# Designing a minibinder against an Oceanobacillus RloB domain

An isoleucine stands out at this site, the one large hydrophobic side chain on a surface of mostly charged and polar residues. It belongs to our target, an RloB domain-containing protein from Oceanobacillus.

Target sequence, possibly a single domain of the protein: MRKTTPIIHMYIEAKQNQMNTEKEYFGALNRTLENIRIEFVPSFQELRKKVKEADKKKNRPLYKNDAFVAILDGDIDYNNKDISIQARSREIEQISNLDRVKIYLSNRCFENWIVLHYQRFSKFTDQRTSFPIPDYAKTKAWYRESREFLLSNQETAIKNSLSLRKEVYRNNQISRYAVEELPAFQSKELIIEILELNPITYLDLLIKLLREKNEKR

Starting binder, 64 residues: GMTREEKLEKVVSLLKYVLKRAGDVYNILSNENSDKGDMELAAIYTEEIILTSQRIIKILEEIL

Here is the predicted structure of the unmutated complex.
Amino acid sequence: MRKTTPIIHMYIEAKQNQMNTEKEYFGALNRTLENIRIEFVPSFQELRKKVKEADKKKNRPLYKNDAFVAILDGDIDYNNKDISIQARSREIEQISNLDRVKIYLSNRCFENWIVLHYQRFSKFTDQRTSFPIPDYAKTKAWYRESREFLLSNQETAIKNSLSLRKEVYRNNQISRYAVEELPAFQSKELIIEILELNPITYLDLLIKLLREKNEKR
Amino acid sequence: GMTREEKLEKVVSLLKYVLKRAGDVYNILSNENSDKGDMELAAIYTEEIILTSQRIIKILEEIL
Repeated sequence: MRKTTPIIHMYIEAKQNQMNTEKEYFGALNRTLENIRIEFVPSFQELRKKVKEADKKKNRPLYKNDAFVAILDGDIDYNNKDISIQARSREIEQISNLDRVKIYLSNRCFENWIVLHYQRFSKFTDQRTSFPIPDYAKTKAWYRESREFLLSNQETAIKNSLSLRKEVYRNNQISRYAVEELPAFQSKELIIEILELNPITYLDLLIKLLREKNEKR
Repeated sequence: GMTREEKLEKVVSLLKYVLKRAGDVYNILSNENSDKGDMELAAIYTEEIILTSQRIIKILEEIL
């Protein structure tokens, strides 16, 4: 019987009225993968359905080598922070209740990961005055022009992400996690602790996971 | 504290937030395929709307 290619089931939250930059990035990365395949999951409802199917005893051989990942933005409204962070933590907790799903958070947003390909910032804000990417950088045209650079420069992004996370952990007295450790997001309180950390991203750890799976036989 | 103009700007921002979440709730409730997990999200968003609306009212009472 022929072995099936392992699938990385990747849930990316929809962004109202915006190009999905994560899907463009990981779509481009997917085309370089030889031993695994990324499949995008279009909604949280579909993610719940796929996890439920994978947990069925009869389906375990089909999903044996698969992974389920969620790429989330912190996405807190700082004009309403106290209410927004509580609601967001409960929303993330619902995703974390799917035991098979690993959550890779970027606070405040995925753009932090993109910037880290170019340089390290300790102050990622909603303002983009020091951002090396032009304001149109979220367009498909710009992304297609930039994707080769971004993919070839992932090592820089990984190093910058680890350096940034170490600084953010030190500045916020976080000792619960090593910088190389993905938080489990198992409780509202732990999720809030991470949501308070800005700027931060765990996408370097997702890249590591993808590389490890793509190298395994 | 905040000036009257700053309070009004915050109220507009909070109203935009409420409208966004109201849309999210409507989309869940109007989708015949919504499941229990979707309904739980709708409940979370509805609580957000209530609390944010109460904040809006409080700010407006300070101005009026």

All structures and binding effects here are computed, not measured.

The isoleucine is target Ile83, on a helix that also presents Ala87, Arg90, Glu91 and Gln94. A neighbouring target loop carries Asp75, Asp77, Asn79 and Asn80, and another helix supplies Gln45 and Arg48. The binder meets them with two helices and their connecting loop. Each trial edits the baseline, meaning the best design so far.

## Trial 1: position 52

Assuming the binder acquires methionine in place of Thr52, on helix 2, the complex is predicted to be less stable. Threonine hydrogen-bonds to target Asn80, whereas methionine only rests against Asn80 and Ile83. Binder Ser13 and Arg55 also lose hydrogen bonds to the target loop, though Lys10 gains one. Extra nonpolar contact seems a poor exchange for this polar network, and Thr52 stays.

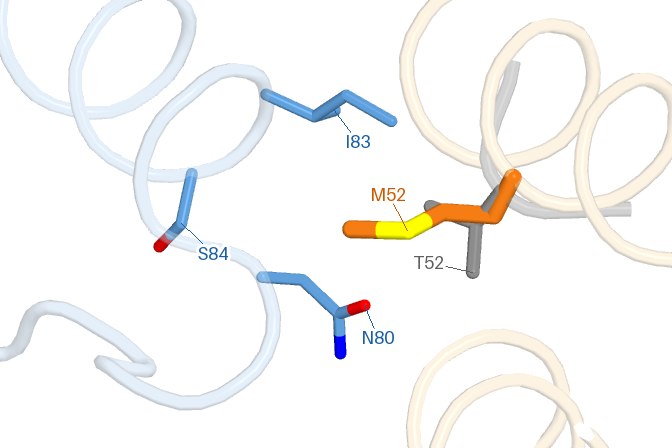
Methionine in place of Thr52 near target Asn80, Ile83 and Ser84, with the old side chain gray, the new one orange and the target blue. Only one of the repeated predictions is pictured each time, with dashes for its possible hydrogen bonds; the text counts only contacts that most of the models share.

## Trial 2: position 38

The binder with histidine in place of Asp38, on helix 2, is a far weaker predicted hit than the baseline. Aspartate hydrogen-bonds to target Gln45 and forms a salt bridge with target Arg48. Histidine, largely neutral, merely leans on Gln45. The lost charge pairing probably matters, and we keep the aspartate.

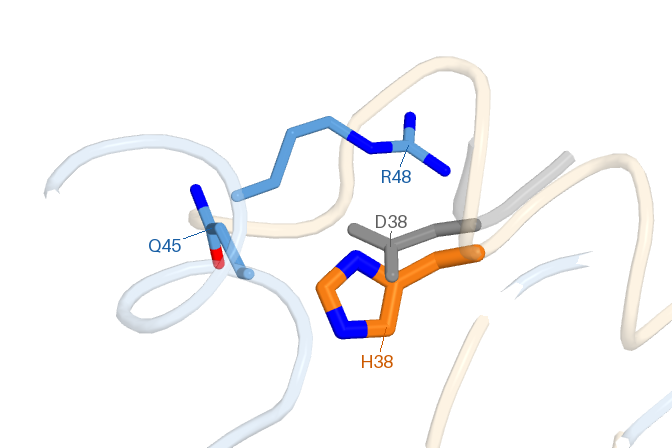
Histidine in place of Asp38, beside target Gln45 and Arg48.

## Trial 3: positions 40 and 48

Benchmarked against the baseline, the variant with tyrosine in place of Glu40 and alanine in place of Glu48 ranks higher for predicted binding. On helix 2, Glu40 hydrogen-bonds to target Gln94; tyrosine lies against that residue and hydrogen-bonds to target Arg90. Glu48 contacts target Ala87, while alanine only grazes Ile83 and Ala87. Helix 1 gains contacts too, including a salt bridge from Lys20 to target Asp75.

Shedding two negative charges may suit this acid-rich surface, but we cannot divide the credit. Both edits enter the baseline.

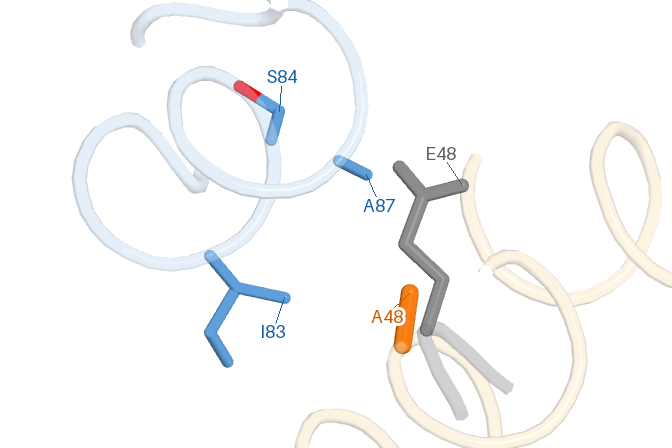
Alanine in place of Glu48, near target Ile83, Ser84 and Ala87.

## Trial 4: position 14

The variant with isoleucine in place of Leu14, on helix 1, probably binds the target far worse, by prediction. Leucine sits against target Asn80, and isoleucine touches both Asn79 and Asn80, so the contacts do not explain the drop. Branching nearer the backbone may fit less well here. Leu14 stays.

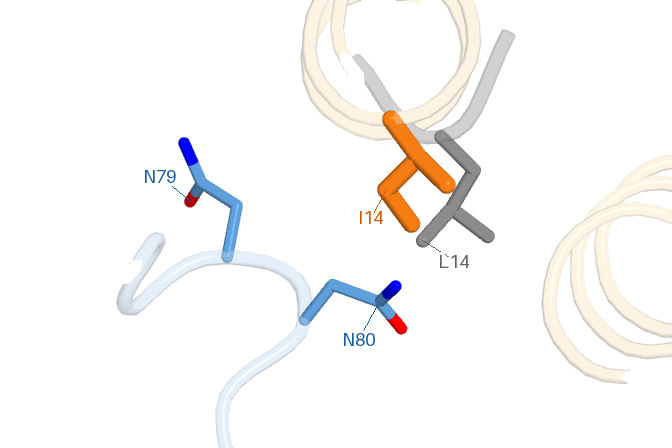
Isoleucine in place of Leu14, beside target Asn79 and Asn80.

## Trial 5: positions 21 and 52

With glutamate in place of Arg21 and isoleucine in place of Thr52, we expect a far less stable complex. No reliable binding arrangement emerges. Arg21, on helix 1, just reaches target Glu91, so the edit could set acid against acid. Isoleucine, like methionine earlier, lacks the hydroxyl that bonds to target Asn80. Either could be responsible, and neither is kept.

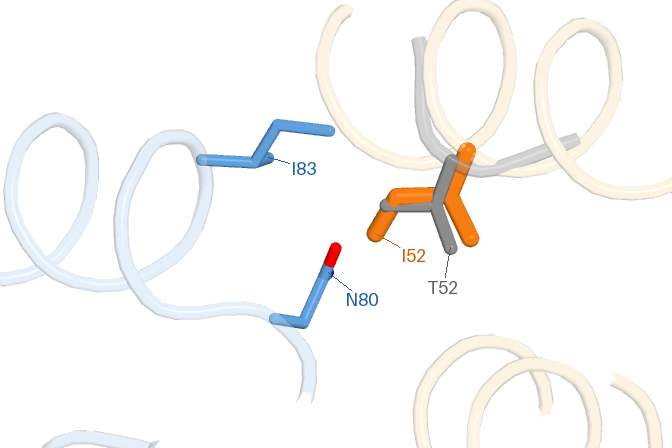
Isoleucine in place of Thr52 near target Asn80 and Ile83, with the variant overlaid on the baseline pose.

## Trial 6: position 32

The binder with proline in place of Glu32 is a predicted hit comparable to the baseline. Neither residue makes lasting contact with the target from this loop position, which apparently tolerates proline's restricted backbone. The baseline is unchanged.

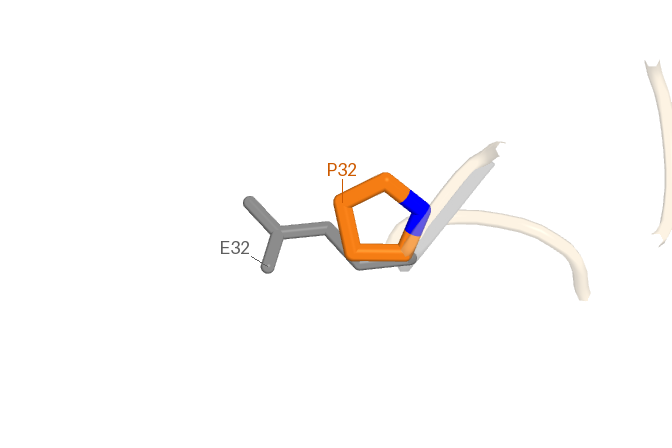
Proline in place of Glu32, with no target residue near enough to draw.

## Trial 7: positions 39 and 48

Against the baseline, isoleucine in place of Met39 with glutamate in place of Ala48 ranks lower for predicted binding. Position 39, on helix 2, has no consistent target contact either way. Glutamate restores contact with target Ala87, but binder Ser13 loses its hold on target Asn79, and binder Tyr17 trades packing on target Ser84 for a hydrogen bond. This hints that alanine helps, although Ile39 could be acting through the binder's fold. Both edits are dropped.

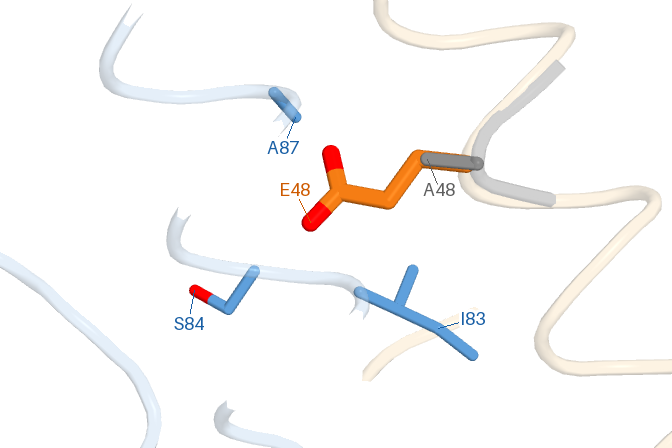
Glutamate in place of Ala48, near target Ile83, Ser84 and Ala87.

## Trial 8: position 44

The variant with valine in place of Ile44, on helix 2, is predicted to bind the target better. Both side chains nestle against target Ala87 and Arg90. Binder Tyr40 now packs against Arg90 too, while binder Asp24 approaches the like-charged target Glu91. Removing one carbon may let the helices settle together, though the contacts explain the gain only partly. Val44 joins the baseline.

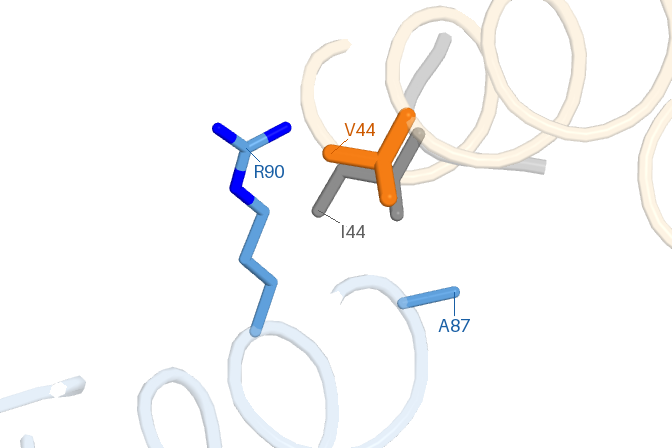
Valine in place of Ile44, against target Ala87 and Arg90.

## Trial 9: positions 14 and 21

Assuming the binder acquires asparagine in place of Leu14 and tyrosine in place of Arg21, the modelled complex will be far less stable. Asparagine only brushes target Asn79 and Asn80, giving up leucine's packing. Arg21, which by now forms a salt bridge with target Glu91, yields to a ring resting on target Ala87. Binder Lys10 and Lys20 also lose their links to the target loop. Helix 1 seems loosened at several points, and we discard the pair.

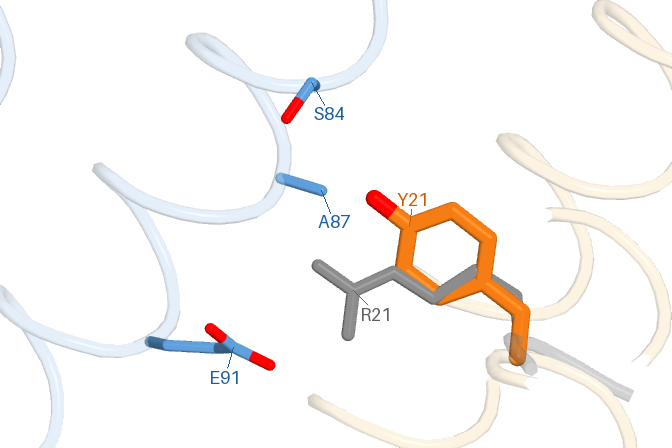
Tyrosine in place of Arg21, near target Ser84, Ala87 and Glu91.

## Trial 10: positions 45 and 48

The binder with histidine in place of Tyr45 and isoleucine in place of Ala48 is a far weaker predicted hit. Its placement on the target is uncertain. Tyr45, on helix 2, both packs against and hydrogen-bonds to target Glu91. The shorter histidine may fall short, or isoleucine may crowd the space near target Ile83. Neither edit is retained.

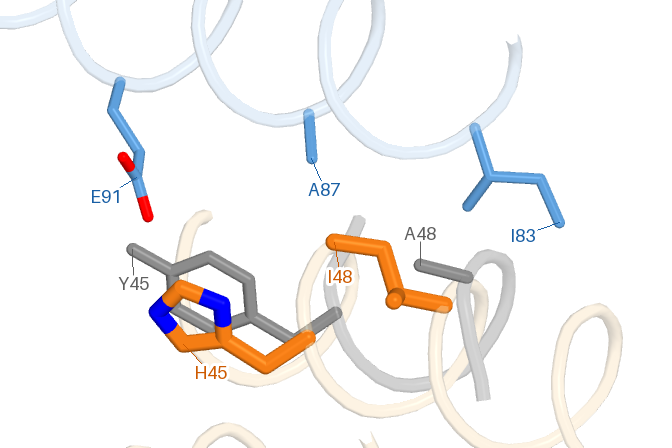
Histidine in place of Tyr45 and isoleucine in place of Ala48, near target Ile83, Ala87 and Glu91.

## Trial 11: positions 40 and 45

Benchmarked against the baseline, threonine in place of Tyr40 with lysine in place of Tyr45 ranks lower for predicted binding. Threonine keeps contact with target Gln94 but not Arg90. Lysine replaces tyrosine's hydrogen bond to target Glu91 with a salt bridge, yet binder Arg21 loses its own bridge to that residue, and binder Asp38 its bond to target Gln45. A new charge pair may simply displace an old one. Both tyrosines stay.

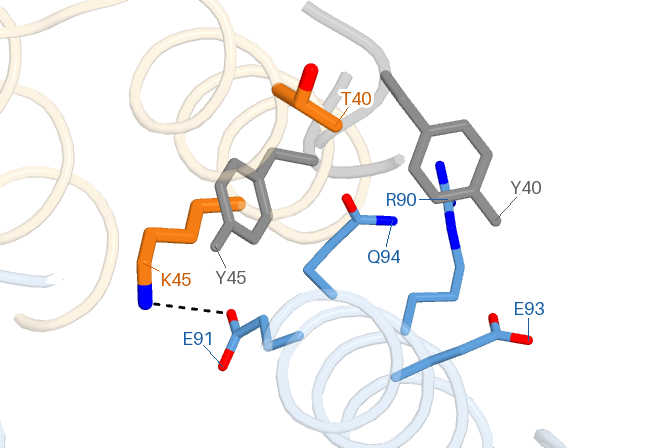
Threonine in place of Tyr40 and lysine in place of Tyr45, near target Arg90, Glu91 and Gln94.

## Trial 12: position 48

The variant with arginine in place of Ala48 is expected to bind the target far worse. Where alanine lightly touches target Ile83, arginine forms salt bridges with target Asp75 and Glu91 and approaches the like-charged target Arg88. The binder also docks differently, which suggests that the original arrangement cannot house so long a side chain. Ala48 remains.

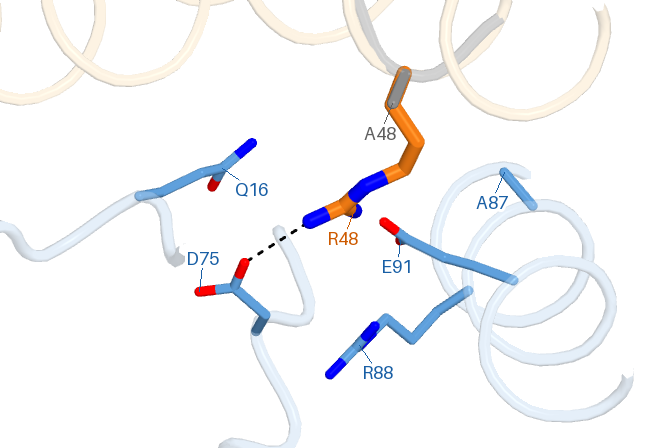
Arginine in place of Ala48 near target Asp75, Arg88 and Glu91, with the old binder overlaid on the new pose.

## Trial 13: positions 13 and 17

With histidine in place of Ser13 and leucine in place of Tyr17, the computed complex is far less stable. No dependable pose is found. On baseline helix 1, Ser13 hydrogen-bonds to target Asn79, and Tyr17 lies against target Asp77 and Ser84. Added bulk at the first position or loss of the ring at the second could spoil the fit. We keep neither edit.

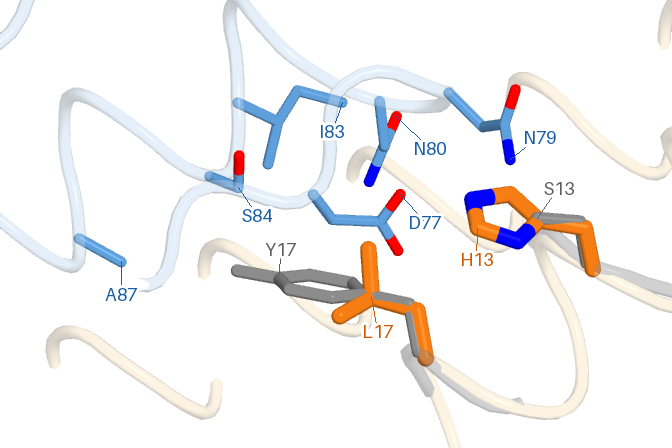
Histidine in place of Ser13 and leucine in place of Tyr17 near target Asp77, Asn79 and Ser84, with the variant overlaid on the baseline pose.

## Trial 14: position 48

The binder with glycine in place of Ala48 is a far weaker predicted hit. It has no well-defined pose, a result that alanine's slight contact with target Ile83 hardly explains. Glycine's flexibility may destabilize helix 2, so smaller is not always better. We keep alanine.

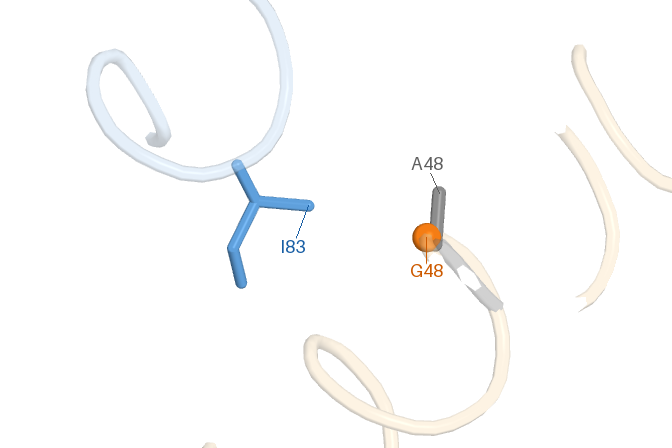
Glycine in place of Ala48 near target Ile83, with the variant overlaid on the baseline pose.

## Trial 15: positions 38 and 48

Against the baseline, asparagine in place of Asp38 with glycine in place of Ala48 ranks far lower for predicted binding. The docking is again unresolved. Asparagine lacks the charge for a salt bridge with target Arg48, but the glycine alone already gives this outcome, so we learn little about position 38. Both edits are dropped.

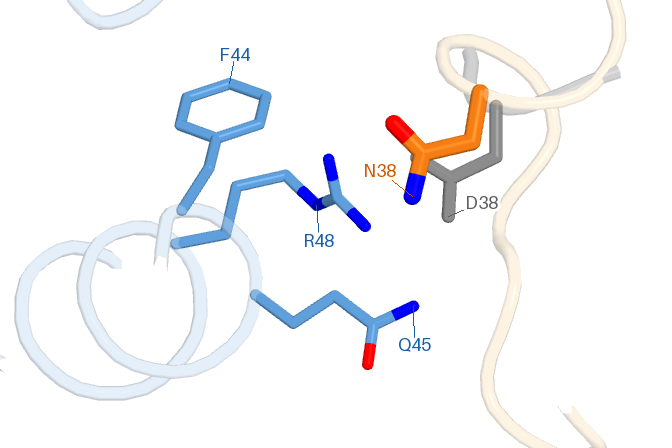
Asparagine in place of Asp38 near target Phe44, Gln45 and Arg48, with the variant overlaid on the baseline pose.

## Trial 16: positions 13 and 55

The variant with asparagine in place of Ser13 and histidine in place of Arg55 is predicted to bind far worse. It cannot be placed with confidence. Arg55, on helix 2, hydrogen-bonds to target Asn80, pairs with Asp82 and lies along Ile83; histidine probably lacks the reach and charge for all three. Asparagine may also crowd target Asn79, serine's partner. The baseline stands.

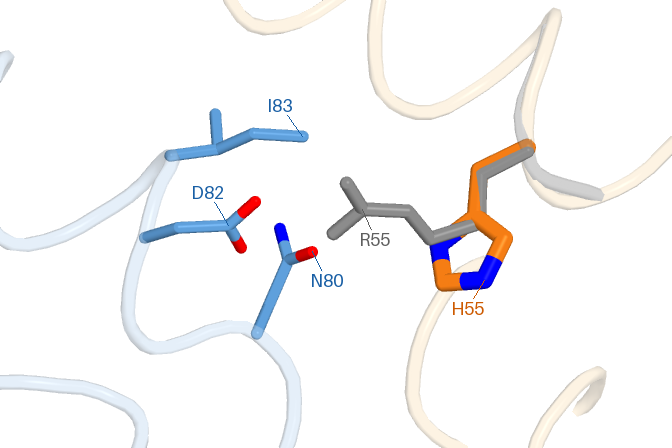
Histidine in place of Arg55 near target Asn80, Asp82 and Ile83, with the variant overlaid on the baseline pose.

## Trial 17: positions 13 and 35

Assuming the binder acquires alanine in place of Ser13 and glutamate in place of Asp35, the complex is predicted to be about as stable as before. Alanine touches target Asn79 without serine's hydrogen bond, and binder Lys10 loses its bond to that residue's backbone. In the binder loop, glutamate preserves the salt bridge to target Arg48 and adds one to target Lys52. Gains and losses may cancel, and the edits are not adopted.

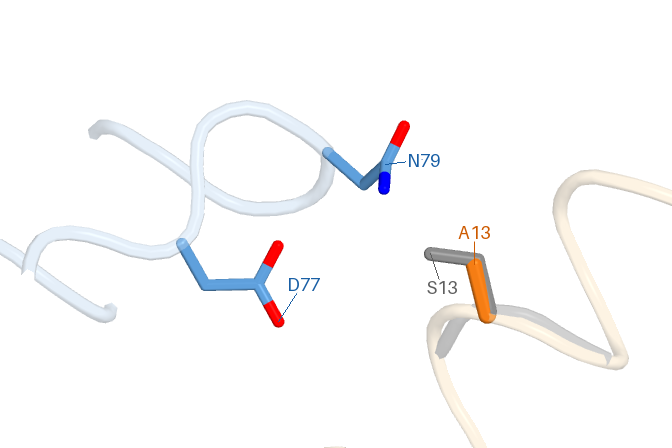
Alanine in place of Ser13, beside target Asp77 and Asn79.

## What the target wants

The best design comes from trial 8 and carries Tyr40, Val44 and Ala48. Its modelled interface is confident, and its predicted binding is far better than the starting binder's.

Final binder: GMTREEKLEKVVSLLKYVLKRAGDVYNILSNENSDKGDMYLAAVYTEAIILTSQRIIKILEEIL

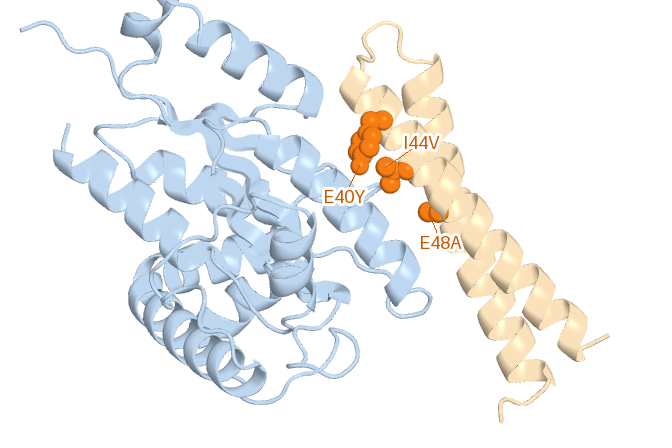
The final complex, with the target pale blue, the binder pale orange and the side chains that differ from the start as orange spheres.

Along the target helix, the predictions favor compact nonpolar side chains: binder Val44 against Ala87 and Arg90, and Ala48 near Ile83. They also favor designs with tyrosines at binder positions 40 and 45, meeting target Arg90, Gln94 and Glu91, although neither tyrosine is tested alone.

Around this centre, they favor matched polar partners. Binder Asp38 and an acid at position 35 face target Arg48, while binder Lys20, Arg21, Glu47 and Arg55 pair with target Asp75, Glu91, Arg90 and Asp82, respectively. At the target loop, the favored design offers Thr52's hydroxyl and Leu14's packing to Asn80, Tyr17's ring to Asp77, and a small residue at position 13 to Asn79.

The predictions argue against glycine or long, charged side chains at binder position 48, and against losing the charge at 38, the hydroxyl at 52 or leucine's shape at 14. They favor preserving the fit of the whole interface over adding contacts at any one position.